# Sequence variants of a minibinder against 2-amino-4-hydroxy-6-hydroxymethyldihydropteridine pyrophosphokinase

The target was 2-amino-4-hydroxy-6-hydroxymethyldihydropteridine pyrophosphokinase from Desulfurobacteriaceae.

Target sequence: MRVVLILGTNLGNRLDNLRRAEELIGKFVGRILVKSPILETPPFGVEKQPPFLNYGLLVETFHPPFELLNLLKWIERRVGRYRTFRWGPRVVDVDIVEYGNVKVDTPLLKIPHPGLRDRQFFREIYGYLNLYNRYEFKMKEKAWSSR

Starting binder sequence: MLDEEEVEELRRKLSKLEKGEAAELKPKNNPDIKYRVVRNPKGKYVVIVRLGDGILPQEVDSEEEAVEALKKKIKEMVRLKDQGELFDYLDELE

Co-folded model of the target and the binder:
């Protein structure tokens, strides 16, 4: 199943946090197909926090939505622990933006993610990843029709 | 804890597991514990043991290592469940 993830970090070594989270995603979640460009974005509604680095991943996953959520929560905590001491703060967020055509609306998990409606950088990242996804679909259609 | 019959069933499922496939089982004596083994595109095994929100993931290189990792993680999760320490501990362990 193809999923869109958006990562964000504004604490510590921001690039290193994204790299470490990406490594764990590739190991435990699935195959990373596409990475978006990294965007630097201001903190939402709070001027005194450092700016965020955000980027998206298109991933082929083997995990159902709630298993994926639990793995991503574990990854978030693992990146913090790896960067600091054992009980260090979470320094990266990983959001499930889309999970194929699945819809989930529970207190713990909303798919598609409301950020697609509410946040411009979600739409920019998603648009980049969705363009690749549609391009690959066109290539599969060409191969299929040439049979 | 997996008994000998469950271990044999697990070995049979893993021997047939292709890249991108998953094997799922519940321990007979601990029905609240779930486990999966996923074979990733590199041919390695991702072992996952879960109880509610608690999760213990590990990547290993072989079927035998996957069986041993599952046995160890299930035993650890049962012990922590019985002691009431499960969620805080599982989030901080492998």
């Amino acid at each position: 199943m193809r999923v869109v993830l958006i990562l964000g970090t504004n604490l510590g070594n921001r690039l290193d946090n994204l790299r470490r989270a990406e490594e764990l995603i590739g190991k435990f979640v699935g195959r990373i197909l596409v990475k978006s460009p990294i965007l630097e974005t201001p903190p939402f509604g709070v001027e005194k926090q450092p700016p965020f680095l955000n980027y998206g991943l298109l991933v082929e996953t083997f995990h159902p939505p709630f298993e994926l959520l639990n793995l991503l929560k574990w990854i978030e905590r693992r990146v913090g622990r790896y960067r600091t001491f054992r009980w260090g703060p979470r320094v990266v967020d990983v959001d499930i933006v889309e999970y194929g055509n699945v819809k989930v609306d529970t207190p713990l998990l909303k798919i598609p993610h409301p950020g697609l409606r509410d946040r411009q950088f979600f739409r920019e990242i998603y648009g980049y990843l969705n363009l690749y996804n549609r391009y690959e679909f066109k290539m599969k259609e060409k191969a299929w029709s040439s049979r | 804890m997996l008994d000998e019959e469950e271990v044999e069933e697990l070995r049979r499922k893993l021997s047939k597991l292709e890249k991108g496939e998953a094997a799922e089982l519940k321990p007979k004596n601990n029905p609240d514990i779930k486990y999966r083994v996923v074979r990733n595109p590199k041919g390695k095994y991702v072992v996952i043991v879960r109880l509610g929100d608690g999760i213990l993931p590990q990547e290993v290189d072989s079927e035998e290592e996957a069986v041993e990792a599952l046995k160890k993680k299930i035993k650890e999760m049962v012990r922590l469940k019985d002691q009431g320490e499960l969620f805080d501990y599982l989030d901080e362990l492998e």

All structures and binding outcomes described here were computed, and none was measured in an assay.

## 1. V38→I, D53→E, Q58→E

With binder edits V38→I, D53→E and Q58→E, predicted binding was better than for the starting design, which could not be placed reliably on the target. The new side chains made only slight contacts: strand residues I38 and E58 with target H63 and F28, respectively, and loop residue E53 with target N70 and L108. No edit could be credited individually, and all were carried forward.

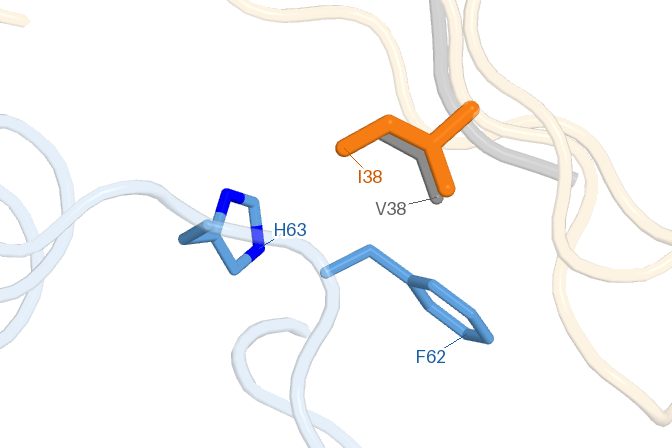
V38→I near target F62 and H63, with the old side chain in gray, the new one in orange and target residues in blue. Dashes in these pictures mark polar contacts in a single prediction; the description keeps to bonds found in a majority of the models.

## 2. G20→T, L93→V

Once G20→T and L93→V were introduced, the design became a weaker predicted binder. Binder G20, in the first strand, had grazed target F62, and L93, in the terminal loop, had packed against target K73. The variant lacked a dependable pose. Crowding by threonine or the shorter reach of valine may have contributed, and neither edit was kept.

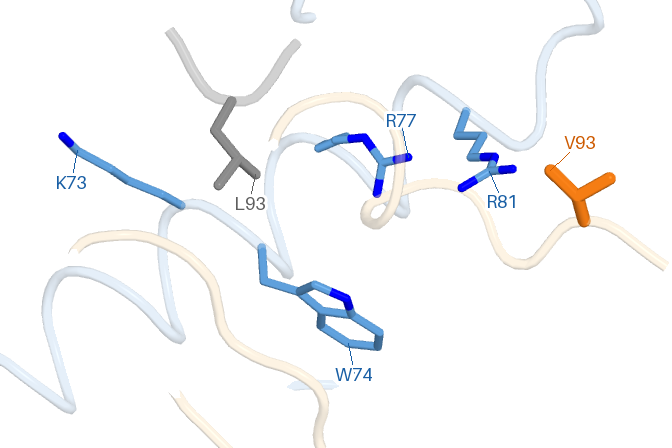
L93→V overlaid on the earlier design's pose, near target K73, W74, R77 and R81.

## 3. I55→L, E59→D

Next to the best design so far, the I55→L, E59→D variant was predicted to bind far worse. In the binder's fourth strand, I55 had packed against target N70, L71 and W74, and E59 against target K27 and F28. Both edits preserved chemical character, yet no reliable pose remained, suggesting that branching or length mattered at one or both sites. Both were discarded.

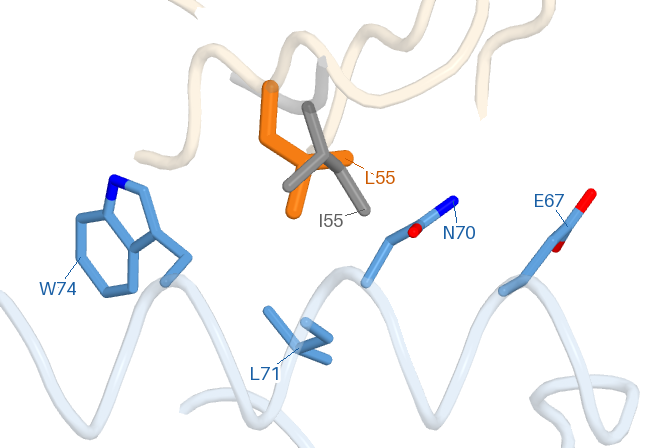
I55→L with target E67, N70, L71 and W74.

## 4. G20→N, I48→T, R50→T

Predicted affinity after G20→N, I48→T and R50→T was improved. Binder N20 brushed target R31 as well as F62. In the third strand, T48 retained the packing on target H63, while T50 still lay against target E67 but gave up arginine's salt bridge.

Elsewhere, binder A22 gained packing on target F62, I38 settled against target H63, and E59 formed a salt bridge with target K27, while binder R36 lost a hydrogen bond to the target F62 backbone. The smaller threonines may have let the sheet sit closer, although the edits were not separated. All three were carried forward.

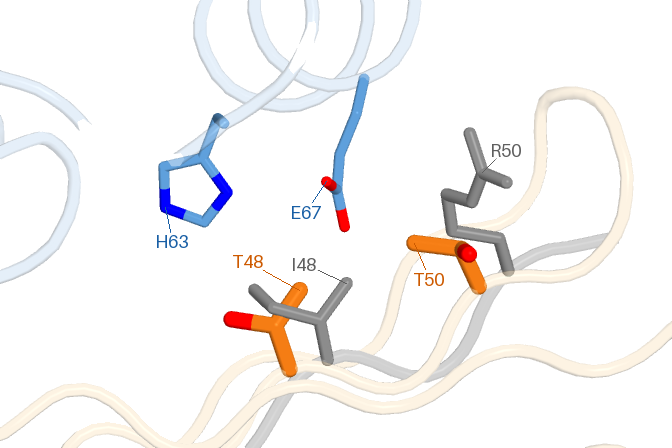
I48→T and R50→T with target H63 and E67.

## 5. V46→I, E53→R

The computed affinity of the V46→I, E53→R variant came out about even with the best design so far. In the binder's third strand, I46 added target K27 to valine's contact with F28. Binder R53 packed on target L108, where glutamate had only skimmed L108 and N70. The larger side chains brought no net benefit and were not retained.

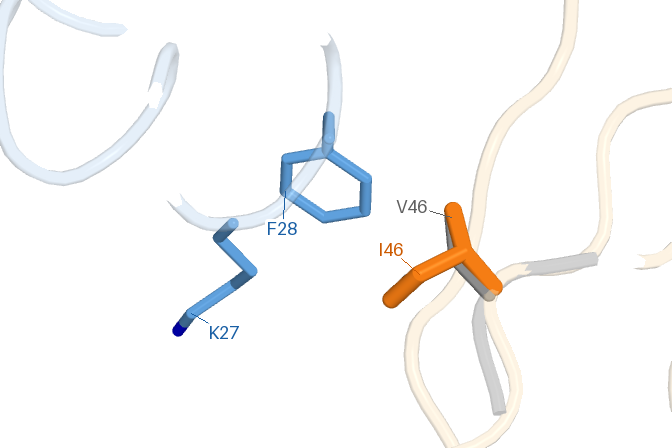
V46→I with target K27 and F28.

## 6. N20→L, D91→E

In the model, N20→L with D91→E weakened the interface. Binder L20 packed on target R31 and F62, which asparagine had only brushed. In the third helix, E91 just reached target R77, whereas aspartate had no stable contact, and binder L93 gained packing on target K73. These added contacts did not explain the decline, and both edits were dropped.

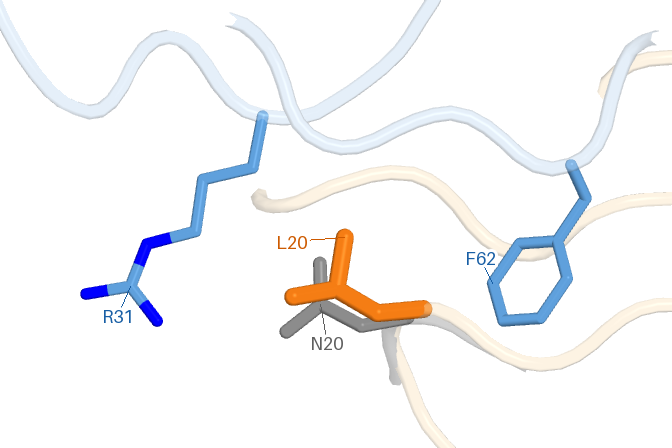
N20→L with target R31 and F62.

## 7. P57→M, L90→M, L93→Y

The combination of P57→M, L90→M and L93→Y gave far worse predicted binding and no credible pose. Binder P57, in the fourth strand, had packed against the hydrophobic target residues F28, L71 and W74. Binder L93 had also rested on W74, while helical L90 had no lasting contact. A long, flexible methionine may have fitted poorly in place of the compact proline ring, but the other edits could have contributed. None was kept.

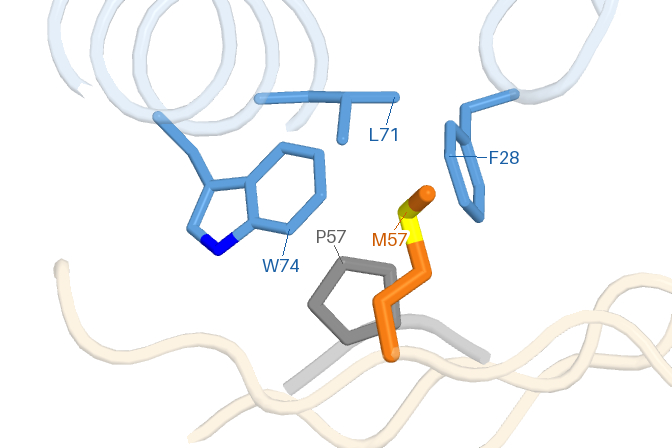
P57→M overlaid on the earlier design's pose, with target F28, L71 and W74.

## 8. G52→L, E53→W, E58→I

With G52→L, E53→W and E58→I, the design became a much weaker predicted binder and could not be placed with confidence. The original contacts were all slight: binder G52 with target N70, E53 with target N70 and L108, and E58 with target F28. The loop may have needed glycine's backbone freedom or lacked room for two bulky hydrophobic residues. The edits were rejected together.

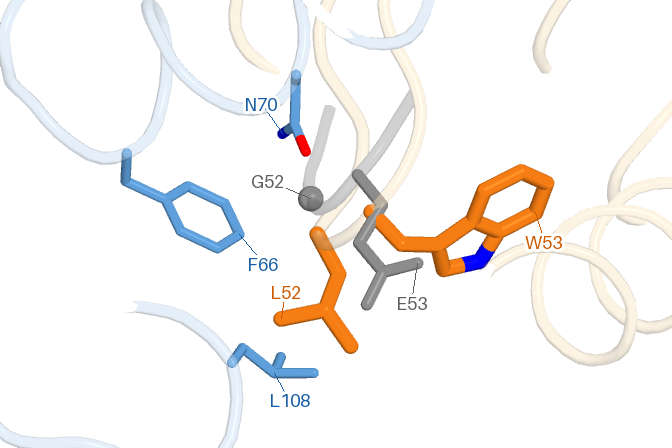
G52→L and E53→W with target F66, N70 and L108.

## 9. N20→E, L90→R

Relative to the best design so far, the N20→E, L90→R variant was predicted to bind about equally well. Binder E20 formed a salt bridge with target R31 and packed on F62, but binder E59 lost its salt bridge with target K27, so one ion pair may have offset the other. Binder R90, like the leucine, made no persistent contact. Neither edit was adopted.

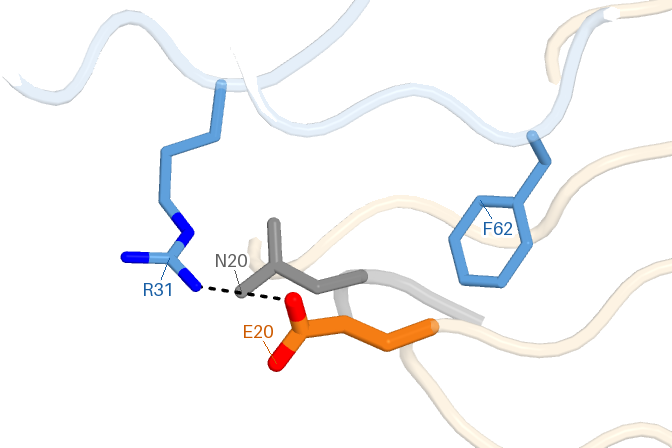
N20→E with target R31 and F62.

## 10. E59→Y

Predicted affinity after E59→Y was sharply reduced, and no reliable pose was found. Binder E59 had packed on target K27 and F28 and formed a salt bridge with K27. That bridge had disappeared in variant 9 without net cost, so tyrosine's bulk probably mattered in addition to the lost charge. Glutamate was retained.

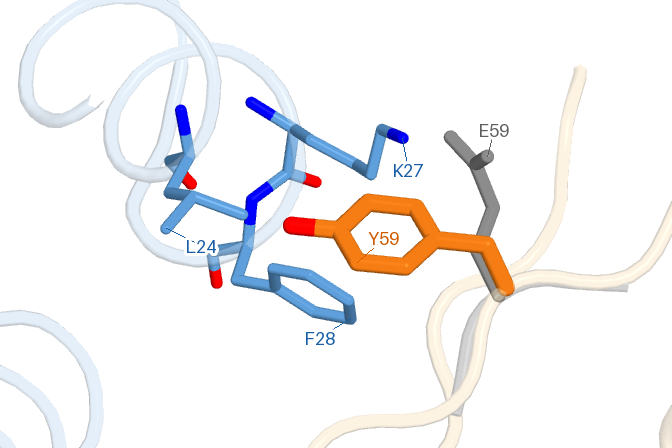
E59→Y overlaid on the earlier design's pose, with target L24, K27 and F28.

## 11. I55→R, L90→Y

The modelled affinity of the I55→R, L90→Y variant came out far behind the best design so far, with no dependable pose. Binder I55 had packed on target N70 and L71, whereas L90 had no regular partner. Placing a long, charged side chain against target L71 seemed the likelier cause, and variant 3 was also consistent with a need for isoleucine, although neither isolated the position. Both edits were discarded.

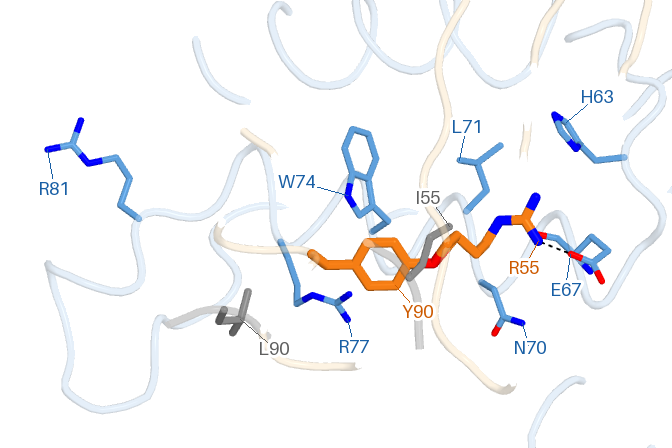
I55→R and L90→Y with target residues including N70, L71, W74 and R77.

## 12. E53→R, P57→D

The model indicated that E53→R with P57→D greatly weakened the interface, leaving the pose undefined. Binder E53 had only grazed target N70 and L108, and arginine had been tolerated there in variant 5. Suspicion therefore fell on binder position 57, where aspartate would lose proline's ring and bring a charge against target F28, L71 and W74. Neither edit was kept.

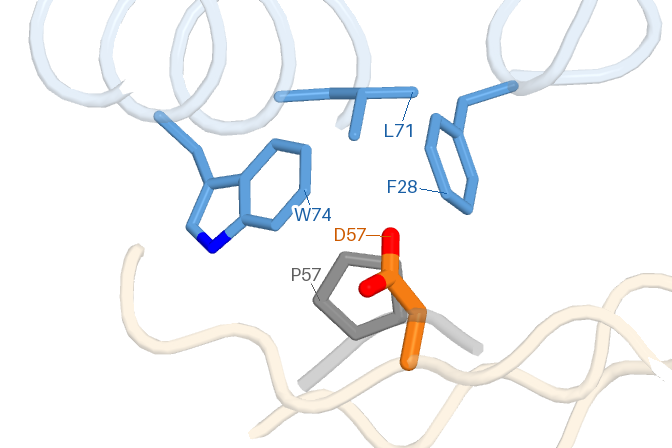
P57→D overlaid on the earlier design's pose, with target F28, L71 and W74.

## 13. L93→Q

L93→Q gave predicted binding roughly equivalent to that of the best design so far. Binder L93 had packed on target W74, whereas the polar glutamine only brushed target R81. Hydrophobic packing from this terminal loop position thus appeared dispensable. The edit was not carried forward.

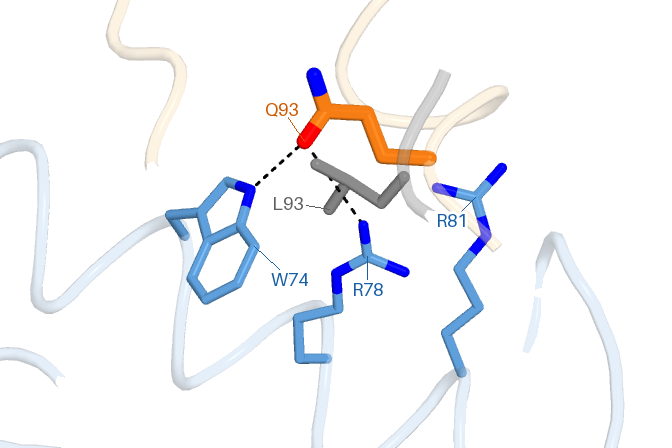
L93→Q with target W74, R78 and R81.

## 14. P41→E

Once P41→E was introduced, the design became a tighter predicted binder. This binder loop residue packed on target R31 both before and after, and the backbone of binder G52 gained a hydrogen bond to target N70. No salt bridge with R31 appeared, but a negative charge near the arginine, or a loop freed from proline's constraint, may have helped. The edit was carried forward.

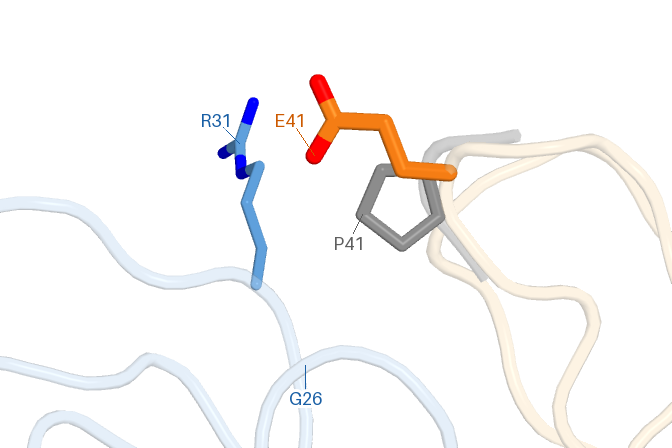
P41→E with target G26 and R31.

## 15. L93→P

Compared with the best design so far, the L93→P variant bound about as well in the prediction. Binder L93 now made only marginal contact, with target W87, and proline made none consistently. Little was apparently at stake in this side chain, and the edit was not adopted.

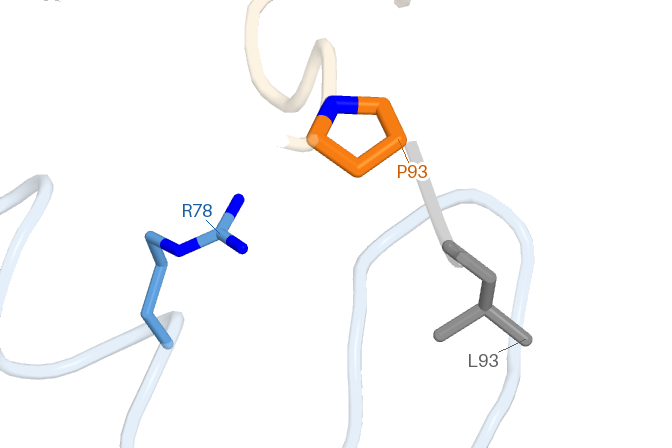
L93→P near target R78, with the earlier binder overlaid on the new pose.

## 16. R36→V, E53→D, P57→I

Computed affinity after R36→V, E53→D and P57→I was greatly reduced, and the variant had no reliable pose. In the binder's second strand, R36 had packed on target F62 and P64 and formed a salt bridge with target E67, which valine could not supply. Binder E53 had only skimmed target N70 and L108, while P57 had sat against target F28, L71 and W74. Losing either the arginine or the proline could plausibly account for the result. All three edits were dropped.

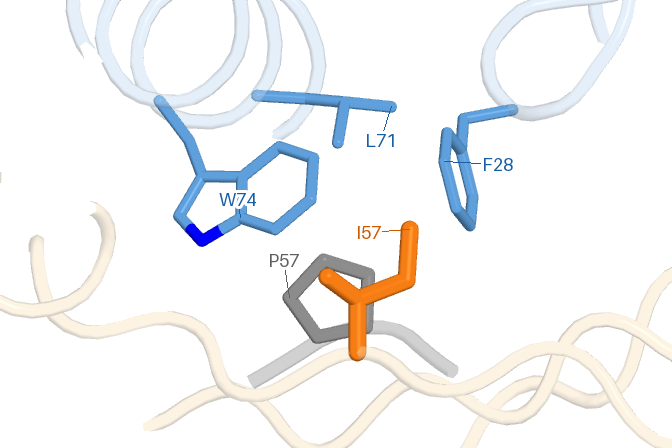
P57→I overlaid on the earlier design's pose, with target F28, L71 and W74.

## 17. K34→T, L93→P

The predicted affinity of the K34→T, L93→P variant came out ahead of the best design so far. In the binder's second strand, T34 lightly contacted target E67, where lysine had no stable partner, and P93 brushed target R81 in place of leucine's slight contact with W87. Binder G52 lost its hydrogen bond to target N70, and I55 its packing on target W74.

Because L93→P alone had been neutral, the gain probably came from K34→T or from the pairing. Threonine generally suits a strand, but the contacts offered no clear explanation. Both edits were carried forward.

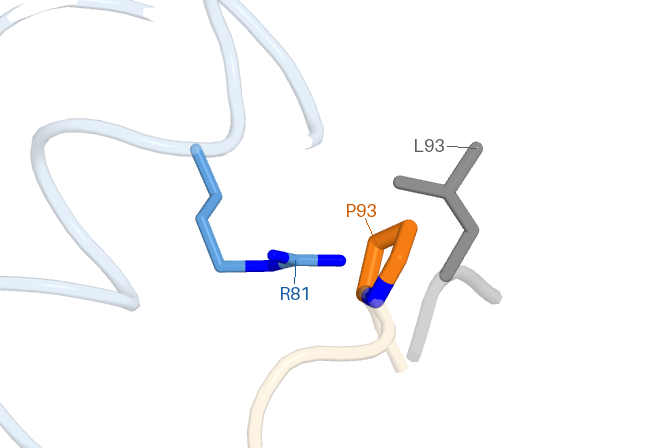
L93→P near target R81, with the earlier binder overlaid on the new pose.

## 18. A23→I, L80→I, E92→N

According to the model, A23→I, L80→I and E92→N together severely weakened the interface, and no credible pose remained. Binder A23, in the first strand, and L80, in the second helix, had no lasting target contacts, and loop residue E92 had only grazed target R81. The contacts explained little. The isoleucines may have disturbed the binder's own packing, or the lost charge may have mattered. None of the edits was kept.

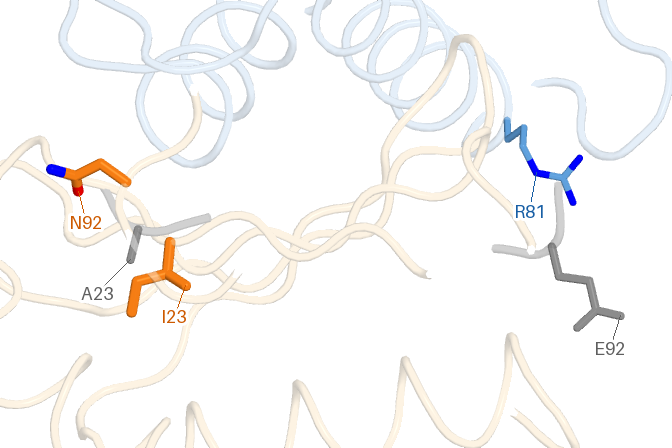
E92→N and A23→I overlaid on the earlier design's pose, with target R81.

## Final design and interface preferences

Variant 17 was the best design overall, with a confidently modelled interface and far better predicted binding than the start. It carried G20→N, K34→T, V38→I, P41→E, I48→T, R50→T, D53→E, Q58→E and L93→P.

Final binder sequence: MLDEEEVEELRRKLSKLEKNEAAELKPKNNPDITYRVIRNEKGKYVVTVTLGEGILPEEVDSEEEAVEALKKKIKEMVRLKDQGELFDYLDEPE

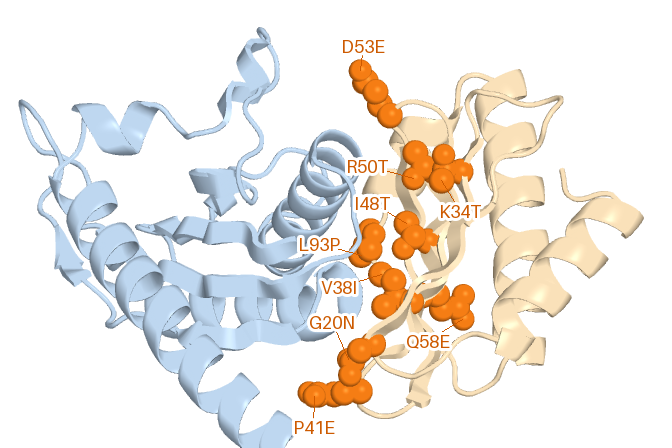
The final complex, with the target in pale blue, the binder in pale orange and side chains that differ from the start as orange spheres.

The predictions favored compact nonpolar side chains against the helical surface formed by target F28, N70, L71 and W74, supplied by binder V46, I55 and P57. Every variant that replaced I55 or P57 fared far worse, although each also carried other edits. Small or medium, uncharged side chains at binder A22, I38 and T48 covered target loop residues F62 and H63.

Around this patch, the predictions favored complementary charge. Binder R36 packed on target P64 and paired with target E67, while binder E41 and E59 lay against target R31 and K27, respectively. Binder D91 and E94, though never varied alone, formed salt bridges with target R77 and R78, and the D91 backbone hydrogen-bonded to target R81.

Binder position 93 accepted leucine, glutamine or proline, and added contacts from positions 20 and 46 brought no net gain in variants 5, 6 and 9. The predictions argued against tyrosine at binder position 59 and, less directly, against bulky hydrophobic residues in the 52–53 loop, removal of R36, and any change of shape or charge at positions 55 and 57.